A nanobody against a Nocardioides PASTA domain

One arginine stood out in this patch of the target, the only charged side chain among leucines, valines, a phenylalanine and a few small residues. The target was a PASTA domain-containing protein from Nocardioides, possibly just one domain of it. All the structures and outcomes here were predicted by a model, and none was measured.

The target sequence: GTLFRGDEVRLVVSKGPELVTVPAGLVRSGVADATERLEALGFKVTTERSELYLGLGFVASVSPGEGEQVRKGSTITLYLV

The starting nanobody: QVQLVESGGGLVQAGGSLRLSCAASGFTFSDSILAWYRQAPGKEREWVAAIMSDPDATRYADSVKGRFTISRDNAKNTVYLQMNSLKPEDTAVYYCNVILFPRDGLLYQYWGQGTQVTVSA

In silico complex, binder last:
């Protein structure tokens, strides 16, 4: 349609993502403890087997890595031995 | 230089016991995963037991649960495998293995030369 008054432009400022740092001390910790710590910070946690998985239930590596800033609610993957 | 030296193998009758030792050097012993594997003639090497730096962090293959116990002595840089109720099926060369567990996700694996265990019927 045709407007008879000047068009109004709304500037919508999107909210930036809330960022949370992946904590230190996850590598070499038990999977239950690491999961609890990450969930307390609002992360979702999944687990995967590392190449040398033995069923010990300890964290070999974390992705995204310790110290990285990621969006709140992001999924953190724990690679287990 | 990482070195792993196994000892304690030998000939034993079924139902008997042996204790294997693995003396380790050249790495930070308390930060490693130590394991025993075995290889029978004509078969692939198979995992037997593993222990991390925490004494409660042990795992065993189903075939040895309840009969074998892995342990470590960090002061002596030595890992042990106590083998009880031995069966002829346990006959194999037993290998000590270390997995170095660095924070960067790189894993290094080293093997000893092996010690023969022979269990006669």
């Amino acid at each position: 349609g045709t407007l008879f008054r000047g068009d109004e432009v709304r500037l919508v400022v999107s909210k930036g993502p809330e960022l949370v740092t992946v904590p230190a001390g996850l590598v070499r910790s038990g999977v239950a403890d690491a999961t609890e710590r990450l969930e307390a910070l609002g992360f979702k946690v999944t687990t995967e087997r590392s190449e040398l998985y033995l069923g010990l239930g300890f964290v070999a590596s974390v992705s995204p890595g310790e110290g990285e800033q990621v969006r709140k609610g992001s999924t953190i993957t724990l690679y287990l031995v | 230089q990482v070195q792993l030296v196994e000892s304690g193998g030998g000939l034993v009758q079924a139902g008997g016991s042996l204790r294997l030792s693995c003396a380790a050097s050249g790495f930070t012993f308390s930060d490693s995963i130590l394991a025993w594997y075995r290889q029978a003639p004509g078969k692939e090497r198979e995992w037997v037991a593993a222990i991390m730096s925490d004494p409660d962090a042990t795992r065993y293959a189903d075939s040895v649960k309840g009969r074998f116990t892995i342990s470590r002595d960090n002061a002596k840089n030595t890992v042990y495998l106590q083998m009880n109720s031995l069966k002829p099926e346990d006959t194999a060369v037993y290998y000590c293995n270390v997995i170095l567990f660095p924070r960067d996700g790189l894993l290094y694996q080293y093997w000893g030369q092996g010690t023969q265990v022979t269990v006669s019927a």

Numbering runs sequentially along each chain, with no antibody scheme. The starting design, which the model could not place confidently on the target, was our first running best.

We began with P102L+G105R in the nanobody's CDR3, which was predicted to be neutral. The binder's position remained uncertain, leaving no contacts to interpret, and we kept the starting design.

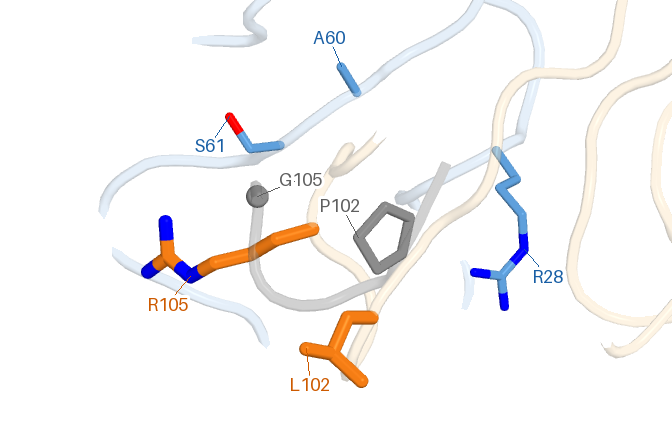
G105R+P102L with target Arg28, Ala60 and Ser61; in close-ups, old side chains are gray, new ones orange and target residues blue. Here and below, any dashes link polar atoms that lie close in one sampled model; the text counts only contacts that most of the models share.

With A50I+Q109W, predicted affinity fell. These swaps added bulk to CDR2 and CDR3, but neither design had a reliable placement, so the cause was unclear. Both were dropped.

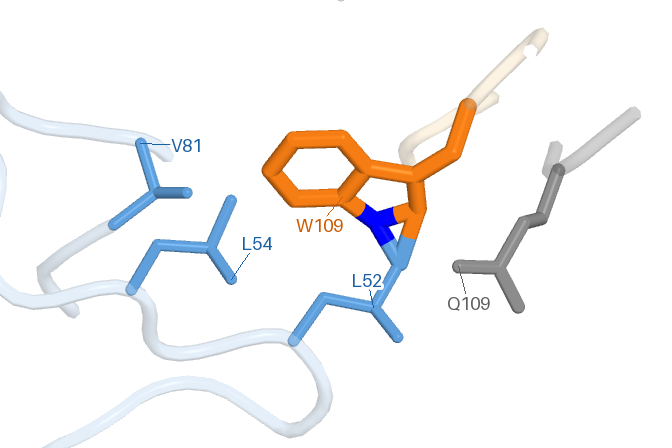
Q109W with target Leu52, Leu54 and Val81.

Next came A57V+F101W, and computed binding went up. A definite interface emerged, with the binder's Val57 in CDR2 against target Phe58 and its Trp101 in CDR3 against target Arg28. Valine offers an aromatic ring more nonpolar surface than alanine does, and tryptophan's broad face suits an arginine. Either swap could have been responsible, and the pair became the running best.

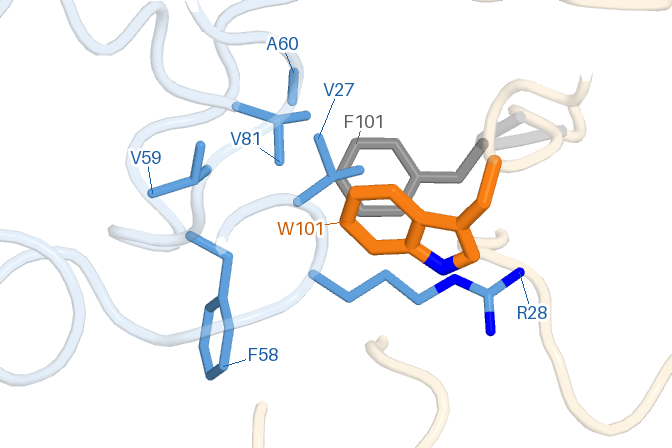
F101W with target Val27, Arg28, Phe58, Val59, Ala60 and Val81.

For R59Y+P102R, predicted affinity decreased sharply. The binder's Arg59 in CDR2 had lain along target Gly55 and Leu56, hydrogen bonding to the glycine's backbone, while its Pro102 had grazed target Val27 and Ala60. The variant could not be placed reliably, perhaps because tyrosine could not reproduce arginine's hold on that loop.

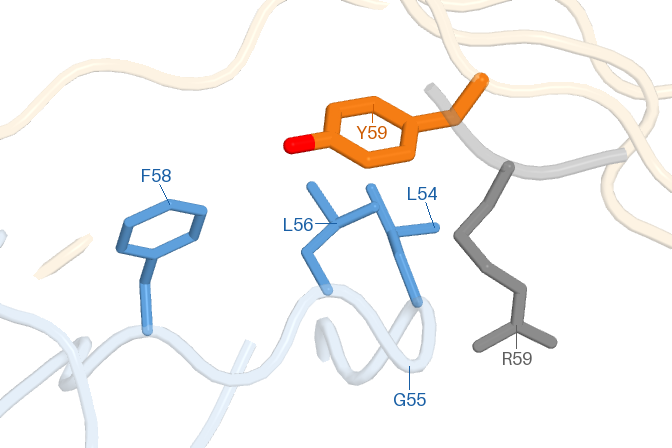
R59Y with target Leu54, Gly55, Leu56 and Phe58.

M52Y+W101E was expected to reduce affinity greatly. The binder's Met52 in CDR2 had rested on target Leu56 and Phe58, and its Trp101 on target Arg28; now no dependable arrangement remained. Glutamate might seem a natural partner for arginine, but it gave up the large ring, and tyrosine may have crowded its own site.

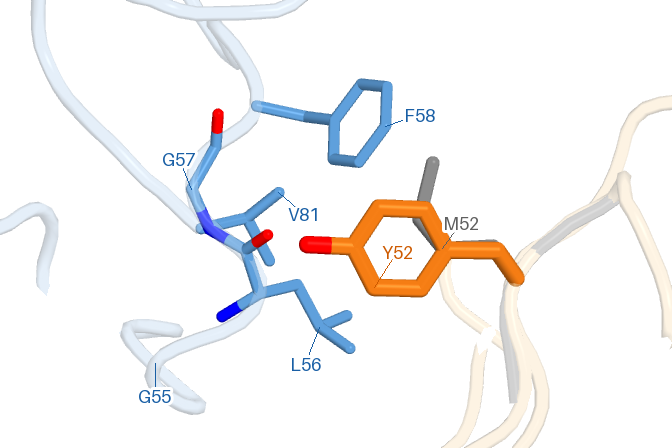
M52Y, overlaid on the earlier complex, with target Gly55, Leu56, Gly57, Phe58 and Val81.

Computed binding went down with I33L+R59L. Ile33 in the binder's CDR1 had touched target Val81, and the variant's placement was uncertain. Leucine at binder position 59 had no side-chain donor for the target's Gly55 backbone, a plausible cost. The running best stood.

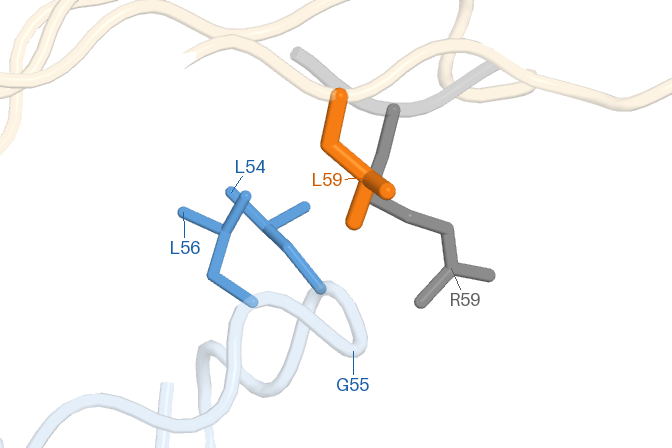
R59L with target Leu54, Gly55 and Leu56.

With D31E+M52S+I99L, predicted affinity rose. The binder's Glu31 in CDR1 kept aspartate's salt bridge to target Arg28, and its Ser52 still met target Leu56 and Phe58. In CDR3, Leu99 only brushed target Leu52, Leu54 and Val81, where isoleucine had sat firmly against both leucines. Elsewhere, binder Ile33 and Val57 gained contact with target Leu56, and Trp101 hydrogen bonded to the target's Ala60 backbone. The smaller serine may have let the surfaces settle together, though no swap was isolated. All three were carried forward.

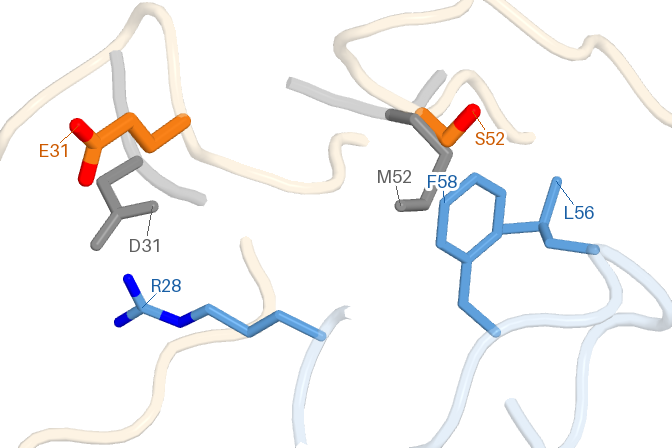
M52S+D31E with target Arg28, Leu56 and Phe58.

S52V+W101Q+Q109M was predicted to be strongly deleterious, and the complex became ill-defined. The binder's Trp101 had covered target Val27, Arg28 and Ala60, a spread glutamine would struggle to match. Its Ser52 contacts and Gln109's contact with target Leu52 were also at stake, so the blame could not be assigned.

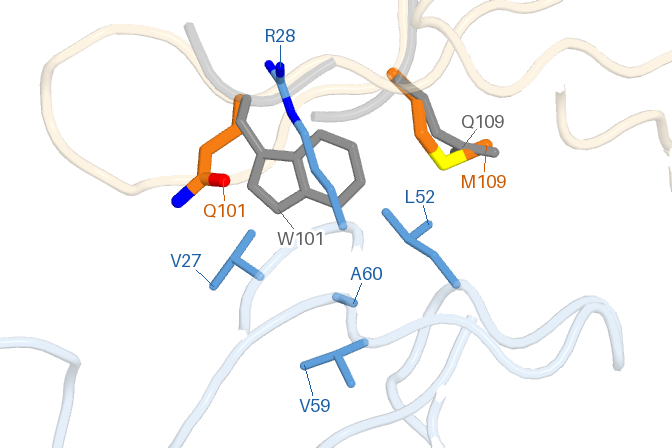
W101Q+Q109M, overlaid on the earlier complex, with target Val27, Arg28, Leu52, Val59 and Ala60.

After E31D+S52D+Q109R, predicted affinity fell steeply, with no trustworthy placement. Aspartate at binder position 31 had bridged to target Arg28 before, making it the least likely culprit. The other swaps put charges where the binder had met target Leu56, Phe58 and Leu52, and burying charge against such side chains is usually costly.

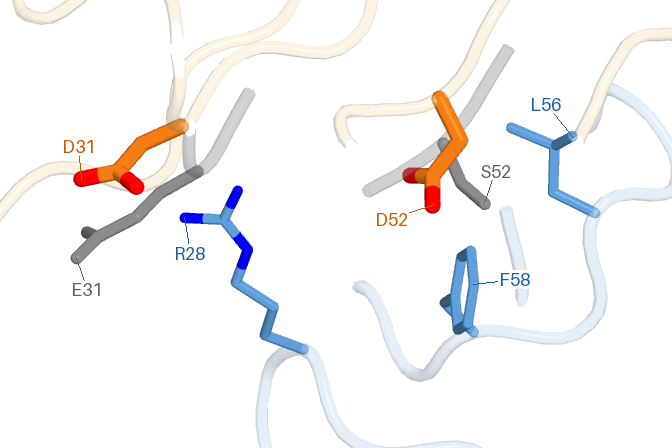
S52D+E31D with target Arg28, Leu56 and Phe58.

P55G+L100I was predicted to be beneficial. The binder's Pro55 in CDR2 had skimmed target Phe58, whereas its glycine replacement made no lasting contact, and neither did leucine or isoleucine at CDR3 position 100. The contacts did not explain the gain, though loop shape may have mattered. This became the running best.

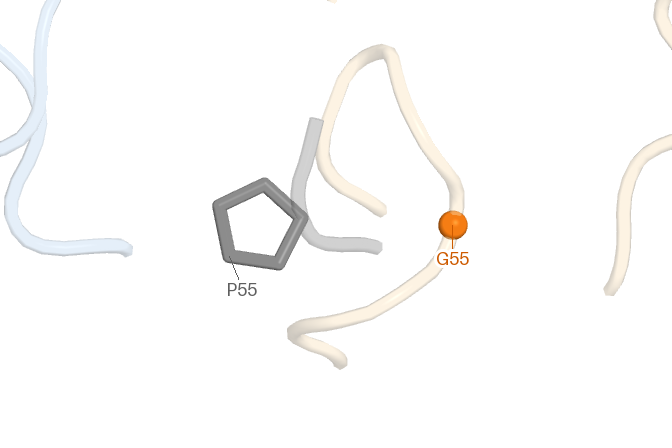
P55G, with the old binder overlaid on the new complex and no target residue near enough to draw.

Computed binding went down a long way with I33L+L99G. The binder's Leu33 retained isoleucine's contacts with target Leu56 and Val81. Its Leu99, however, had by now been nestled against target Leu52 and Leu54, and glycine lost both. That missing nonpolar cover seemed the likelier cause.

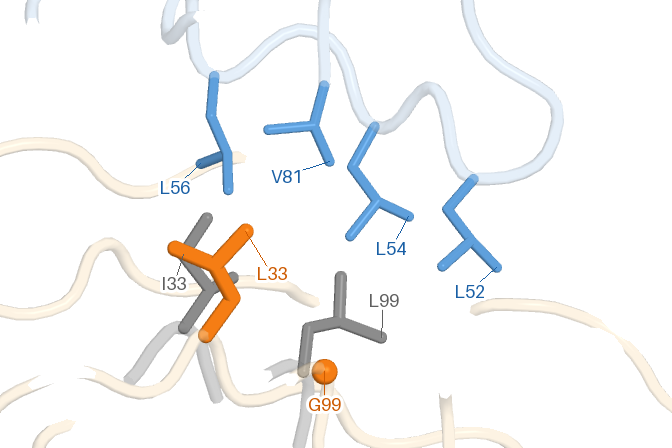
I33L+L99G with target Leu52, Leu54, Leu56 and Val81.

For A50G+R59G+L107I, predicted affinity decreased heavily, and the model lost confidence in the arrangement. The glycines removed the binder's Ala50 methyl from target Leu54 and Leu56, along with Arg59's hydrogen bond. The third swap reshaped a CDR3 side chain that had met target Leu52 and Val81. Any of these could have contributed.

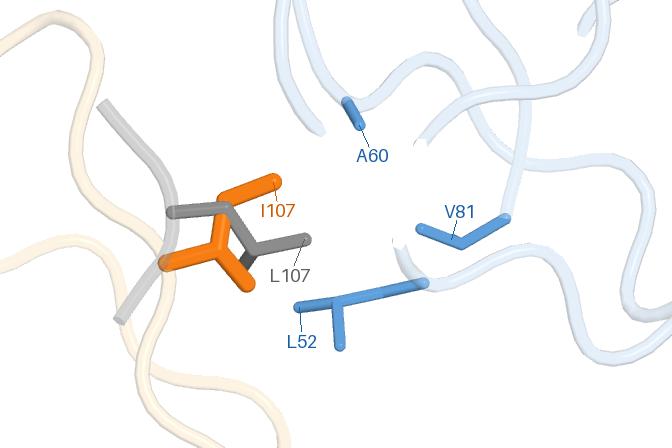
L107I with target Leu52, Ala60 and Val81.

R59S+L99F was expected to reduce affinity. The binder's Ser59 still touched target Gly55, but hydrogen bonded to the Leu54 backbone instead and no longer reached Leu56. Binder Phe99 kept its contacts with target Leu52 and Leu54, yet Trp101 lost backbone hydrogen bonds with target Arg28 and Ala60. Perhaps the bulkier ring nudged CDR3. We kept neither swap.

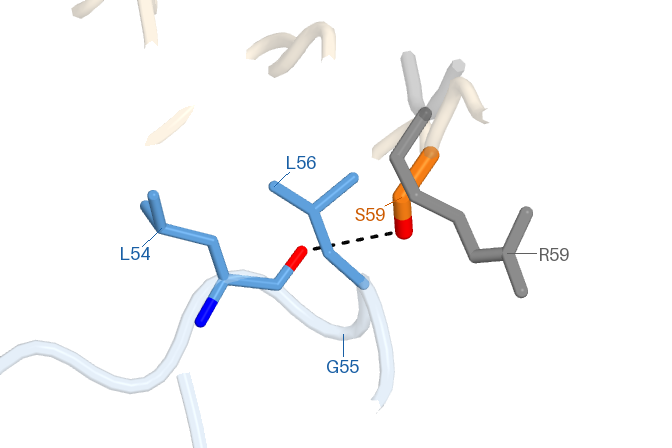
R59S with target Leu54, Gly55 and Leu56.

With P102L alone, predicted affinity increased. Neither proline nor leucine held a persistent target contact here, and the binder's neighbouring Trp101 even lost its backbone hydrogen bond to target Arg28. Removing proline's constraint may have eased the loop, but the contacts offered no explanation. The swap, earlier part of a neutral pair in a different background, joined the running best.

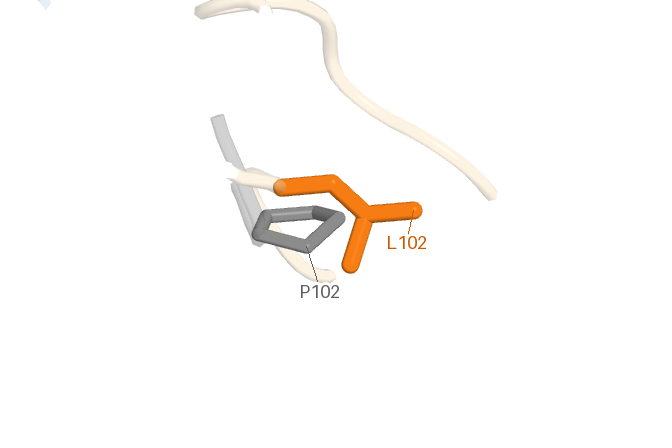
P102L, with no target residue near enough to draw.

Under I51M+V57F+R59K, all in CDR2, computed binding went down sharply. Binder Met51 brushed target Leu56 just as isoleucine had. Binder Phe57 kept target Phe58 but lost Leu56, while Lys59 lay along target Gly55 and Leu56 without the hydrogen bond. Positive charge alone appeared not to replace arginine, though the larger ring may also have cost something.

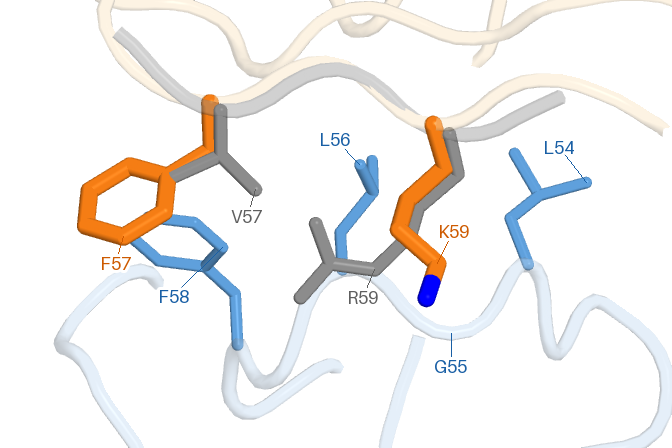
R59K+V57F with target Leu54, Gly55, Leu56 and Phe58.

A50H+I51V was predicted to be highly deleterious, leaving the binder's position unresolved. Its Ile51 had only skirted target Leu56, but its Ala50 had fitted against target Leu54 and Leu56, where a larger, polar histidine plausibly lacked room.

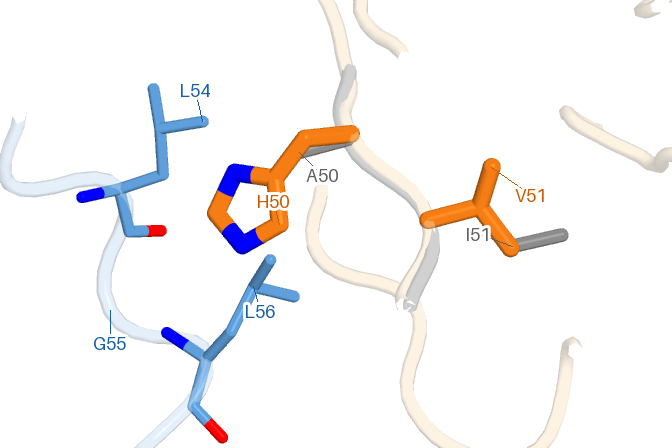
A50H+I51V, overlaid on the earlier complex, with target Leu54, Gly55 and Leu56.

The best design overall therefore carried D31E+M52S+P55G+A57V+I99L+L100I+F101W+P102L. Its predicted binding was far better than that of the start, although the modelled interface was only moderately confident.

The final sequence: QVQLVESGGGLVQAGGSLRLSCAASGFTFSESILAWYRQAPGKEREWVAAISSDGDVTRYADSVKGRFTISRDNAKNTVYLQMNSLKPEDTAVYYCNVLIWLRDGLLYQYWGQGTQVTVSA

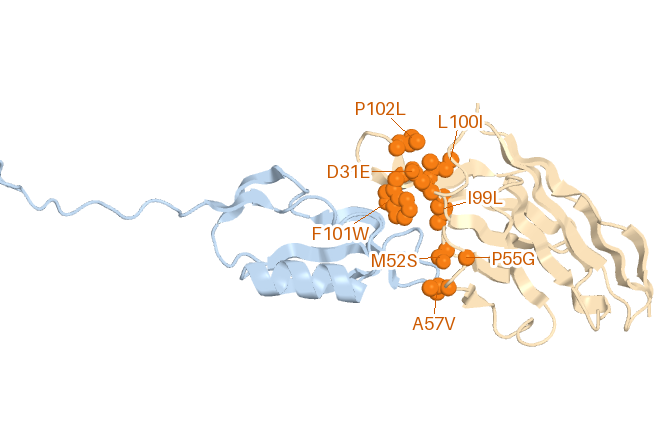
The whole final complex, with the target pale blue, the binder pale orange and side chains that differ from the start as orange spheres.

So what did this target want? At its Arg28, the predictions favored an acidic partner at binder position 31 and a tryptophan at 101, which also covered target Val27 and Ala60 and hydrogen bonded to the latter's backbone. At the target's Gly55 backbone they favored binder Arg59; every design that replaced it fared worse, though always alongside other swaps.

Across the target's nonpolar stretch, they favored closely fitting, uncharged side chains. Binder Ile33, Ala50 and Val57 surrounded target Leu56, while Ser52 and Val57 met target Phe58. Binder Leu99, Leu107 and Gln109 covered target Leu52; Ala50, Leu99 and framework Trp47 met target Leu54; and Ile33 and Leu107 reached target Val81. Away from direct contact, leucine was preferred to proline at binder position 102.

The things to avoid, judging from combined swaps, were trading Trp101 for a smaller polar residue, putting charge at binder positions 52 or 109, adding an aromatic ring at 50, 52, 57 or 99, and stripping 50 or 99 down to glycine.